# Side-chain replacements in a minibinder against a LigA domain protein

The target is a bacterial protein containing a domain of the kind found in LigA, a subunit of the extradiol ring-cleavage dioxygenase LigAB. The sequence used here may be just one domain of the full protein.

Target sequence: MSNIFHDFDRPDSNPSMKEKEYSRILTAAVISEKFRKLLLSDPEMAVRMGFGGEAFHLDHADTHRLASIRATSLADFARQMNNTGAMVGIPCTAAD

The site is a largely helical surface bordered by loops, with a mixture of hydrophobic, polar and charged side chains. A minibinder of 91 residues meets it with its first and third helices.

Starting binder sequence: SLFMRLFQKLFEMLIEIVKKVKNPKQLRRVAIAGSKRLLIKFFAENGLDLKDPKNKRRAKAYMKAIMPVLEDIFEVYDKEYAKKVAKANNN

The predicted pose of the binder on its target:
Amino acid sequence: MSNIFHDFDRPDSNPSMKEKEYSRILTAAVISEKFRKLLLSDPEMAVRMGFGGEAFHLDHADTHRLASIRATSLADFARQMNNTGAMVGIPCTAAD
Amino acid sequence: SLFMRLFQKLFEMLIEIVKKVKNPKQLRRVAIAGSKRLLIKFFAENGLDLKDPKNKRRAKAYMKAIMPVLEDIFEVYDKEYAKKVAKANNN
């Protein structure tokens, strides 16, 4: 699903690819308790190890931002991810 | 924010649903119905009367934001389920 924000007229470049990767990370954490525990304890390692035999494709800066998140639940992780500028398809007015 | 608190409750519910369901059809049925019930309950708990058109419009917007999250979960679950079935069949 394309992620279009009327208020900000986003560029057509790869924000949607990053948003897809973030959504895949959160989805894997919902599905797999093992991945969820790793993500909460060591987000950088979780991203590097991937899920289902596939790695997540995030650049070093984005991976580092995720590595700084300290959350005790997936919902808290997702909230912090959204606050660092990561998008998961939430309407932009709600993010504020 | 209000939506983020709903979002937290949504993830908590979805984790429990995934643990209990046995197949993709059950996941879809239970997750969609559960999300609708959660949204209604959430609005009631926060004093947002759904008879008010502003709140009804907000509830519709929230459900529209939830559906892509559910669809992503369905897709990953389907893939993991297919792997499980293929492994059981020695494929």

All structures and effects on binding described here are computed, and none has been measured. Each variant is made from, and compared with, the reference: the best design so far, initially the starting binder. Replacements are always in the binder.

## Val76→Ser and Glu80→Met

Together, Val76→Ser and Glu80→Met leave predicted binding about the same. In the reference, these helix 3 residues both touch target Phe51, and Val76 also meets target Thr27 and Ile31. Serine only grazes the latter two, and methionine only grazes Ile31. The binder shifts, parting its Ala65 from target Pro91 and its Tyr77 from target Ile31. The contacts do not explain why these losses cost so little. Neither replacement is kept.

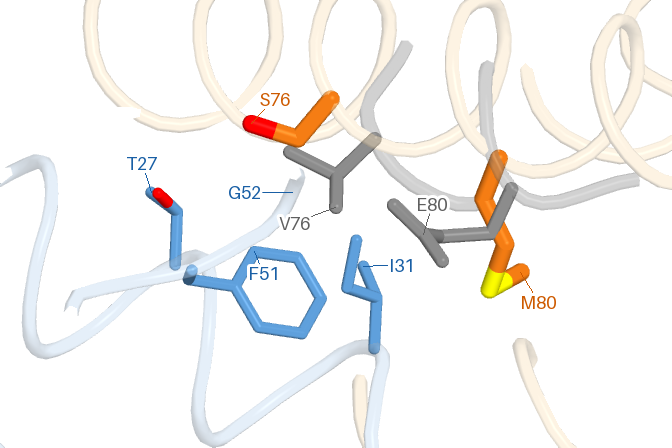
Val76→Ser and Glu80→Met, with old side chains in gray, new ones in orange, and target Thr27, Ile31, Phe51 and Gly52 in blue. Each close-up shows one of several predicted models, with close polar atoms joined by dashes; the text goes by what most predictions agree on, which may be fewer bonds.

## Val76→Asn

Val76→Asn comes out level in the prediction and is not adopted. Asparagine keeps valine's contact with target Ile31, gives up target Phe51 and forms a hydrogen bond to target Thr27. The binder moves, and its Tyr77 leaves Ile31. The new polar interaction may roughly offset the lost hydrophobic contact.

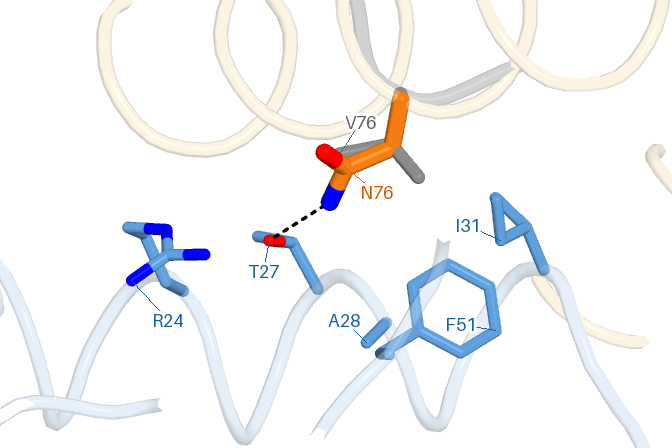
Val76→Asn beside target Arg24, Thr27, Ala28, Ile31 and Phe51.

## Glu80→Met

Alone, Glu80→Met is computed to be neutral. Glutamate lies against target Phe51, whereas methionine rests on target Ile31. This looks like an even exchange of one hydrophobic neighbor for another, and the reference keeps Glu80.

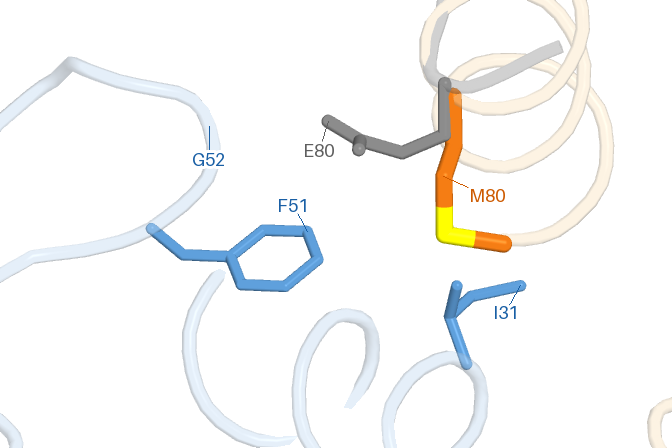
Glu80→Met with target Ile31, Phe51 and Gly52.

## Phe3→Met and Val18→Leu

The combination of Phe3→Met and Val18→Leu is predicted to impair binding and is dropped. Near opposite ends of helix 1, Phe3 contacts target Ile90 and Val18 contacts target Ile31. The variant cannot be placed reliably on the target, so its contacts are unknown. The lost aromatic ring, the added bulk at position 18, or both could be responsible.

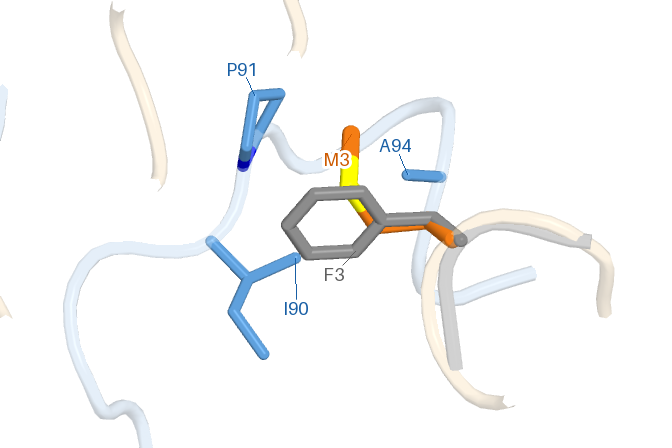
Phe3→Met near target Ile90, Pro91 and Ala94, with the variant laid onto the earlier design's pose.

## Ile15→Glu and Tyr77→Trp

With Ile15→Glu and Tyr77→Trp, predicted binding is weaker, so the reference stands. Ile15 in helix 1 sits against target Val30, Arg36 and Leu74, while Tyr77 in helix 3 touches target Ile31. No dependable arrangement emerges for the variant. Burying a carboxylate beside valine and leucine could be costly even with arginine nearby, but the larger ring at position 77 may also contribute.

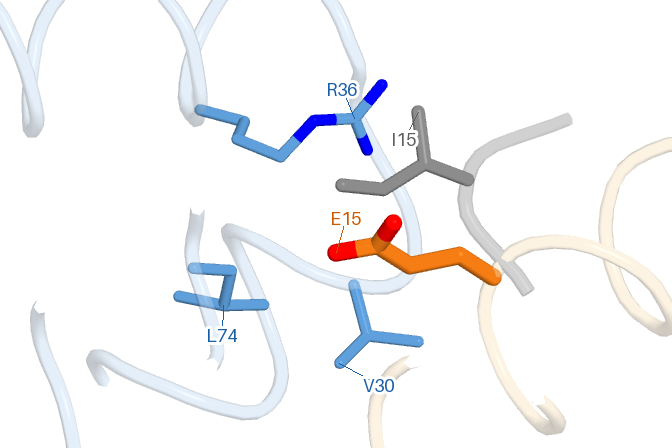
Ile15→Glu with target Val30, Arg36 and Leu74.

## Ile15→Trp

Ile15→Trp comes out far behind in the prediction and is discarded. Where isoleucine fits among target Val30, Arg36 and Leu74, tryptophan leaves the binder's placement uncertain. Both side chains are hydrophobic, so the likely difficulty is the size and shape of the rigid indole ring.

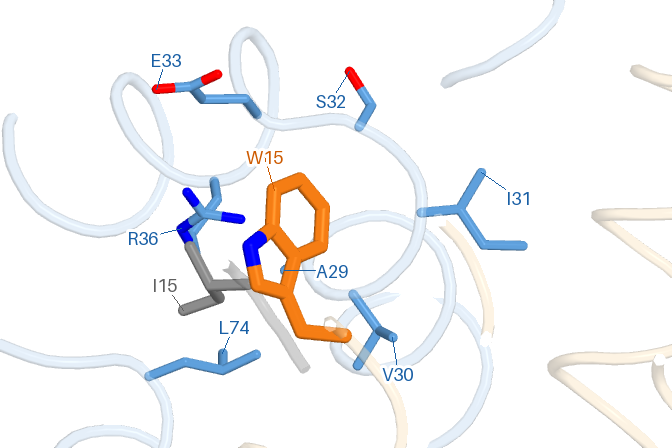
Ile15→Trp amid target residues including Val30, Ile31, Arg36 and Leu74.

## Ile73→Leu

Ile73→Leu is predicted to improve binding, and this variant becomes the reference. Isoleucine, in helix 3, contacts target Thr27 and Val30; leucine keeps both and also reaches target Ile31. The binder settles differently, bringing its Met63 against target Phe5 and its Lys64 against target Phe8. Leucine has the same atoms as isoleucine but branches one carbon farther from the backbone, which seems to suit this stretch of target helix.

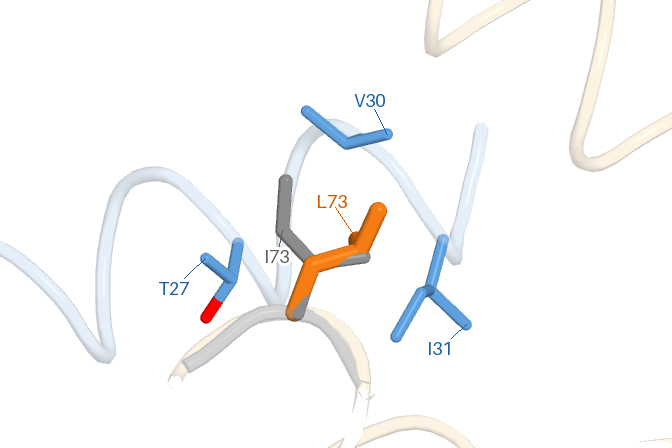
Ile73→Leu against target Thr27, Val30 and Ile31, with the old binder laid onto the new pose.

## Val76→Ile

Val76→Ile is expected to hurt and is not retained. In the current reference, valine touches target Ile31 and Phe51. Isoleucine adds target Arg24, Thr27 and Ala28, and binder Glu75 gains a salt bridge to Arg24. These gains do not account for the result. One possibility is that the extra carbon covers polar target groups without offering them a hydrogen bond.

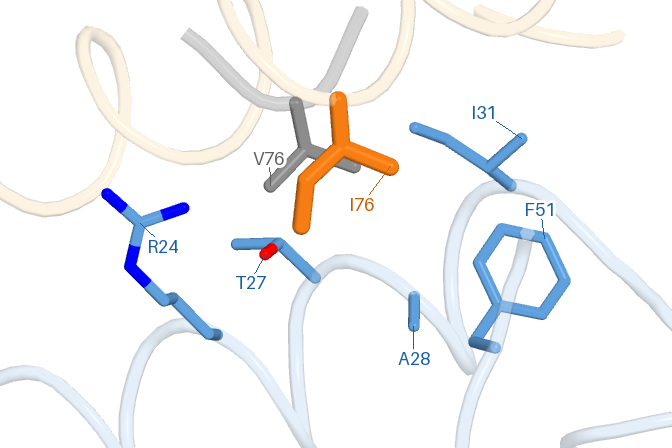
Val76→Ile among target Arg24, Thr27, Ala28, Ile31 and Phe51.

## Arg57→Phe

Arg57→Phe is computed to be unfavorable, so arginine stays. Neither side chain at this helix 3 position makes a lasting contact with the target, and the interface offers no explanation. The change in the binder's charge or surface character might matter.

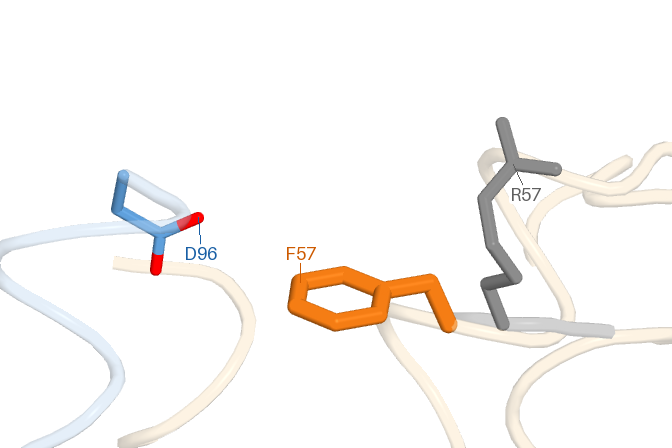
Arg57→Phe shown with target Asp96.

## Phe3→His

Predicted binding weakens with Phe3→His, which is set aside. Phenylalanine rests on Ile90 in a target loop, whereas histidine only brushes target Ile90 and Ala95. Binder Lys64 also loses target Phe8. The smaller, more polar ring is probably a poorer partner for an aliphatic side chain.

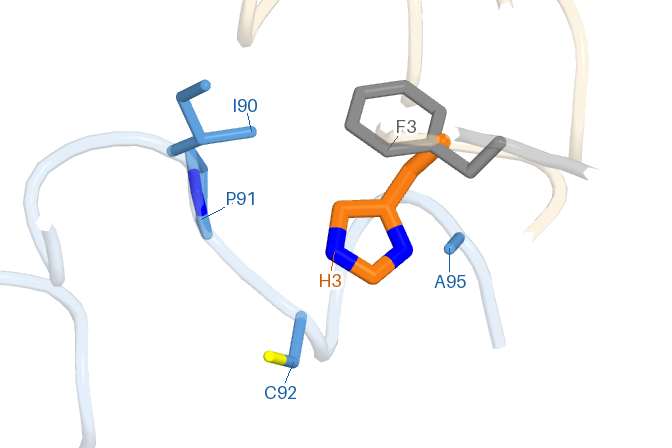
Phe3→His beside target Ile90, Pro91, Cys92 and Ala95.

## Leu73→Gly

Leu73→Gly is predicted to impair binding severely, and leucine remains. Glycine removes the side chain that spans target Thr27, Val30 and Ile31, and the modelled complex becomes unreliable. Lost hydrophobic packing is a plausible cause, perhaps compounded by glycine's tendency to destabilize helices.

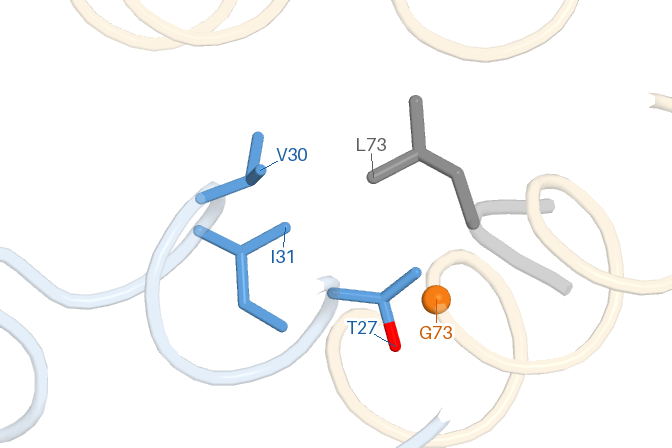
Leu73→Gly with target Thr27, Val30 and Ile31.

## Asp72→Glu

The Asp72→Glu variant falls behind in the prediction and is not carried forward. Aspartate, in helix 3, forms a hydrogen bond with target Ser23. The longer glutamate lies along target Ser23, Arg24 and Thr27 without that bond, while binder Met63 and Lys64 lose target Phe5 and Phe8. The added length may leave the charge near the surface without a well-placed partner.

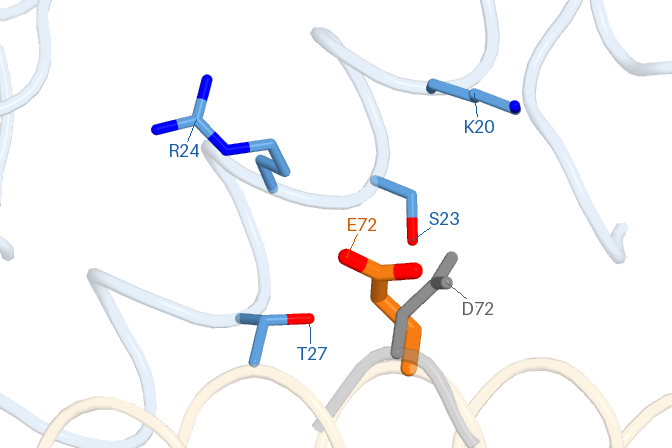
Asp72→Glu near target Lys20, Ser23, Arg24 and Thr27.

## Ala61→Lys and Leu73→Met

Pairing Ala61→Lys with Leu73→Met makes little difference to predicted binding, and the reference is unchanged. In helix 3, Ala61 skims target Phe8 and Thr93, whereas lysine finds no consistent partner. Methionine keeps leucine's contacts with target Thr27 and Ile31 but not Val30. As the binder shifts, its Asp72 meets target Lys20, and its Met63 and Lys64 leave target Phe5 and Phe8. A flexible hydrophobic residue thus seems acceptable at position 73, at least in this pairing.

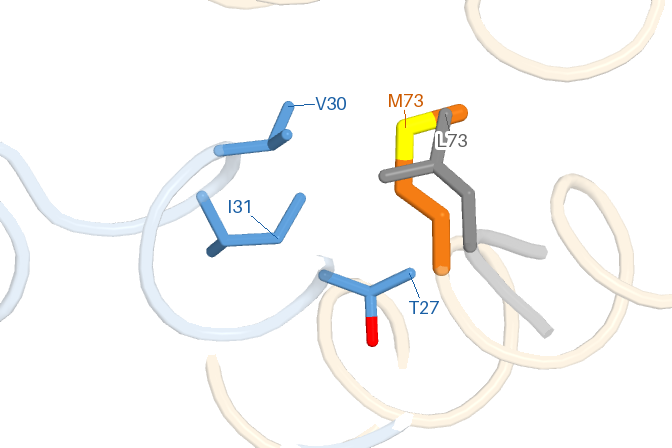
Leu73→Met against target Thr27, Val30 and Ile31.

## Lys60→His

Lys60→His is expected to hurt binding, so lysine is kept. From helix 3, lysine reaches target Ile4. Histidine holds no persistent contact, and binder Met63 also loses target Phe5. Lysine's long carbon chain can serve as a hydrophobic surface, and the shorter histidine may lack the reach to replace it.

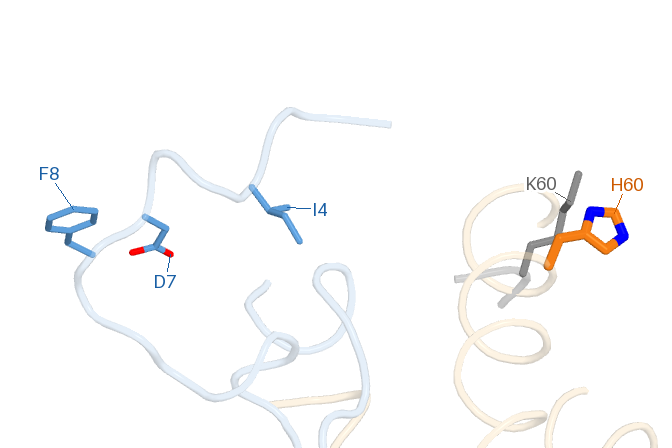
Lys60→His with target Ile4, Asp7 and Phe8.

## Val76→Gln

With Val76→Gln, predicted binding is much stronger, and glutamine joins Leu73 in the reference. Valine's contacts with target Ile31 and Phe51 give way to packing against target Arg24 and Ala28, with hydrogen bonds to the Arg24 backbone and to target Thr27.

Helix 1 gains contacts too: binder Gln8 forms a hydrogen bond to the backbone of target Ala75, binder Glu12 touches that alanine, and binder Leu14 meets target Val30. Meanwhile, binder Val18, Met63 and Lys64 lose target Ile31, Phe5 and Phe8, respectively.

Glutamine appears to combine suitable polarity with suitable reach. Isoleucine touches the same target residues but has no side-chain group for hydrogen bonding. Asparagine, one carbon shorter than glutamine, bonds only to Thr27, although it is assessed in a binder that still has Ile73.

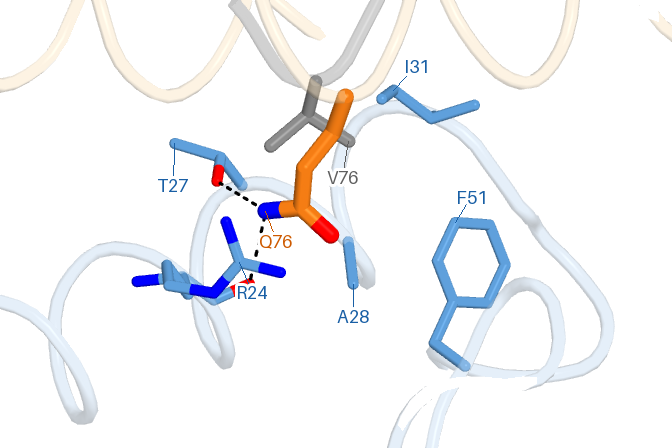
Val76→Gln among target Arg24, Thr27, Ala28, Ile31 and Phe51.

## Phe11→Leu and Asp72→Thr

The variant with Phe11→Leu and Asp72→Thr comes out ahead in the prediction, and both replacements enter the reference. In helix 1, Phe11 lies against target Leu26, Val30, Leu74 and Ala78; leucine makes only light contact with target Val30, Leu74, Ala75 and Ala78. Asp72 has a salt bridge to target Lys20 and a hydrogen bond to target Ser23, which threonine exchanges for packing along target Ser23, Arg24 and Thr27.

Binder Gln76 now also presses against Thr27 and gains a hydrogen bond to the backbone of target Ala28, while binder Val18 loses target Val30. The pair may let glutamine seat more closely, but neither replacement is tested alone, so the credit cannot be divided.

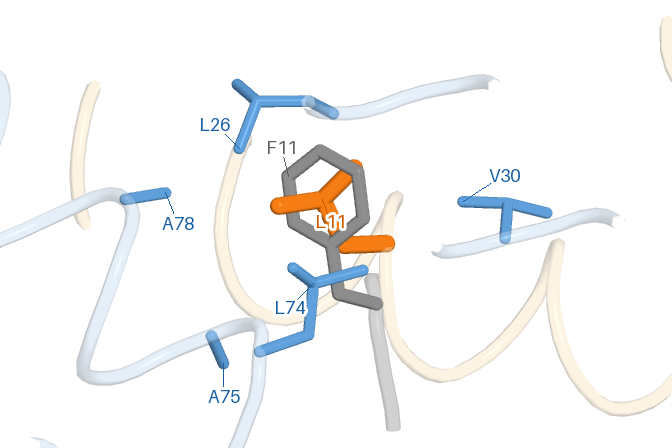
Phe11→Leu with target Leu26, Val30, Leu74, Ala75 and Ala78.

## Ile15→Trp in the updated reference

In this background, Ile15→Trp is computed to be unfavorable and is again left out. Of isoleucine's target partners, Val30, Arg36 and Leu74, tryptophan retains only Arg36. Binder Leu14 also loses Val30, and binder Tyr77 loses target Ile31. As in the earlier tryptophan variant, the ring is probably too large for this hydrophobic patch.

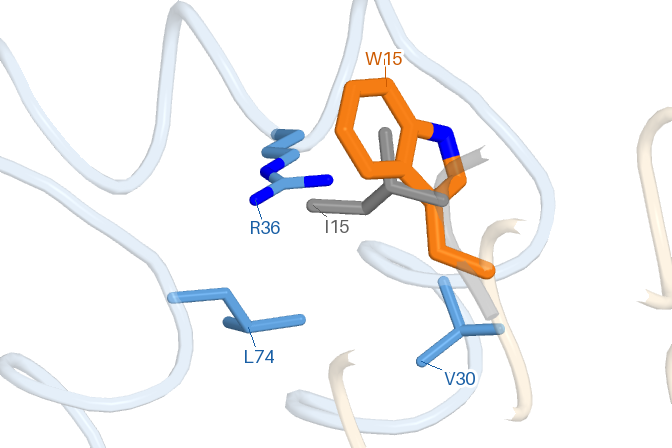
Ile15→Trp beside target Val30, Arg36 and Leu74.

## Gln8→Tyr

Predicted binding is essentially unchanged by Gln8→Tyr, so glutamine stays. From helix 1, Gln8 touches target Ala75 and Arg79 and forms a hydrogen bond to the Ala75 backbone. Tyrosine lies against target Ala78 and Arg79, while binder Glu12 takes over bonding to that backbone and binder Leu11 reaches target Leu26. Binder Met4, Phe7 and Ala65 lose target Arg79, Ala78 and Pro91, respectively. Gains and losses appear to cancel.

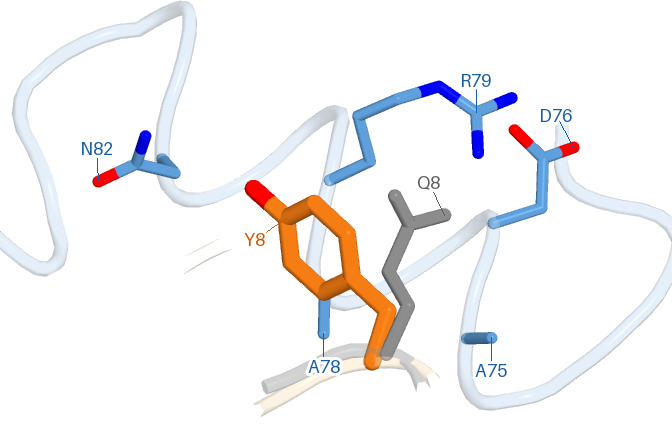
Gln8→Tyr near target Ala75, Asp76, Ala78, Arg79 and Asn82.

## The resulting design

The best design overall carries Phe11→Leu, Asp72→Thr, Ile73→Leu and Val76→Gln. It comes out far ahead of the starting binder in the prediction, and its interface is modelled with confidence.

Final binder sequence: SLFMRLFQKLLEMLIEIVKKVKNPKQLRRVAIAGSKRLLIKFFAENGLDLKDPKNKRRAKAYMKAIMPVLETLFEQYDKEYAKKVAKANNN

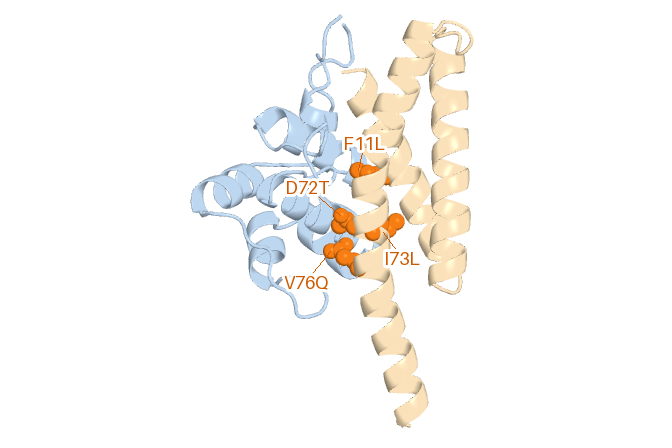
The whole final complex, with the target in pale blue, the binder in pale orange and side chains that differ from the start as orange spheres.

## What this target wants from a binder

The predictions favor medium-sized aliphatic side chains around target Val30: leucine at binder position 73, spanning target Thr27, Val30 and Ile31, and isoleucine at position 15, against target Val30, Arg36 and Leu74. Binder Leu14 and Tyr77 add to this patch.

Beside it, they favor glutamine at binder position 76, whose amide reaches target Thr27 and the backbone of target Arg24 and Ala28. Threonine at binder position 72 and leucine at 11 are favored as a pair.

Farther out, binder Phe3 supplies a hydrophobic ring for target Ile90 and Pro91, while binder Met4, Phe7, Gln8 and Glu12 line the target helix from Ala75 to Asn82. Binder Lys79, Glu80 and Lys83 engage a target loop through a salt bridge to Glu54, contact with Phe51 and a hydrogen bond to the Gly52 backbone. Binder positions 8 and 80 show some latitude, accepting tyrosine and methionine, respectively.

In the binder, the predictions argue against tryptophan at 15, glycine at 73, isoleucine at 76, glutamate at 72, histidine at 3 or 60, and phenylalanine at 57. Overall, they favor side chains whose shape and hydrogen-bonding reach match the site over those that simply touch more of it.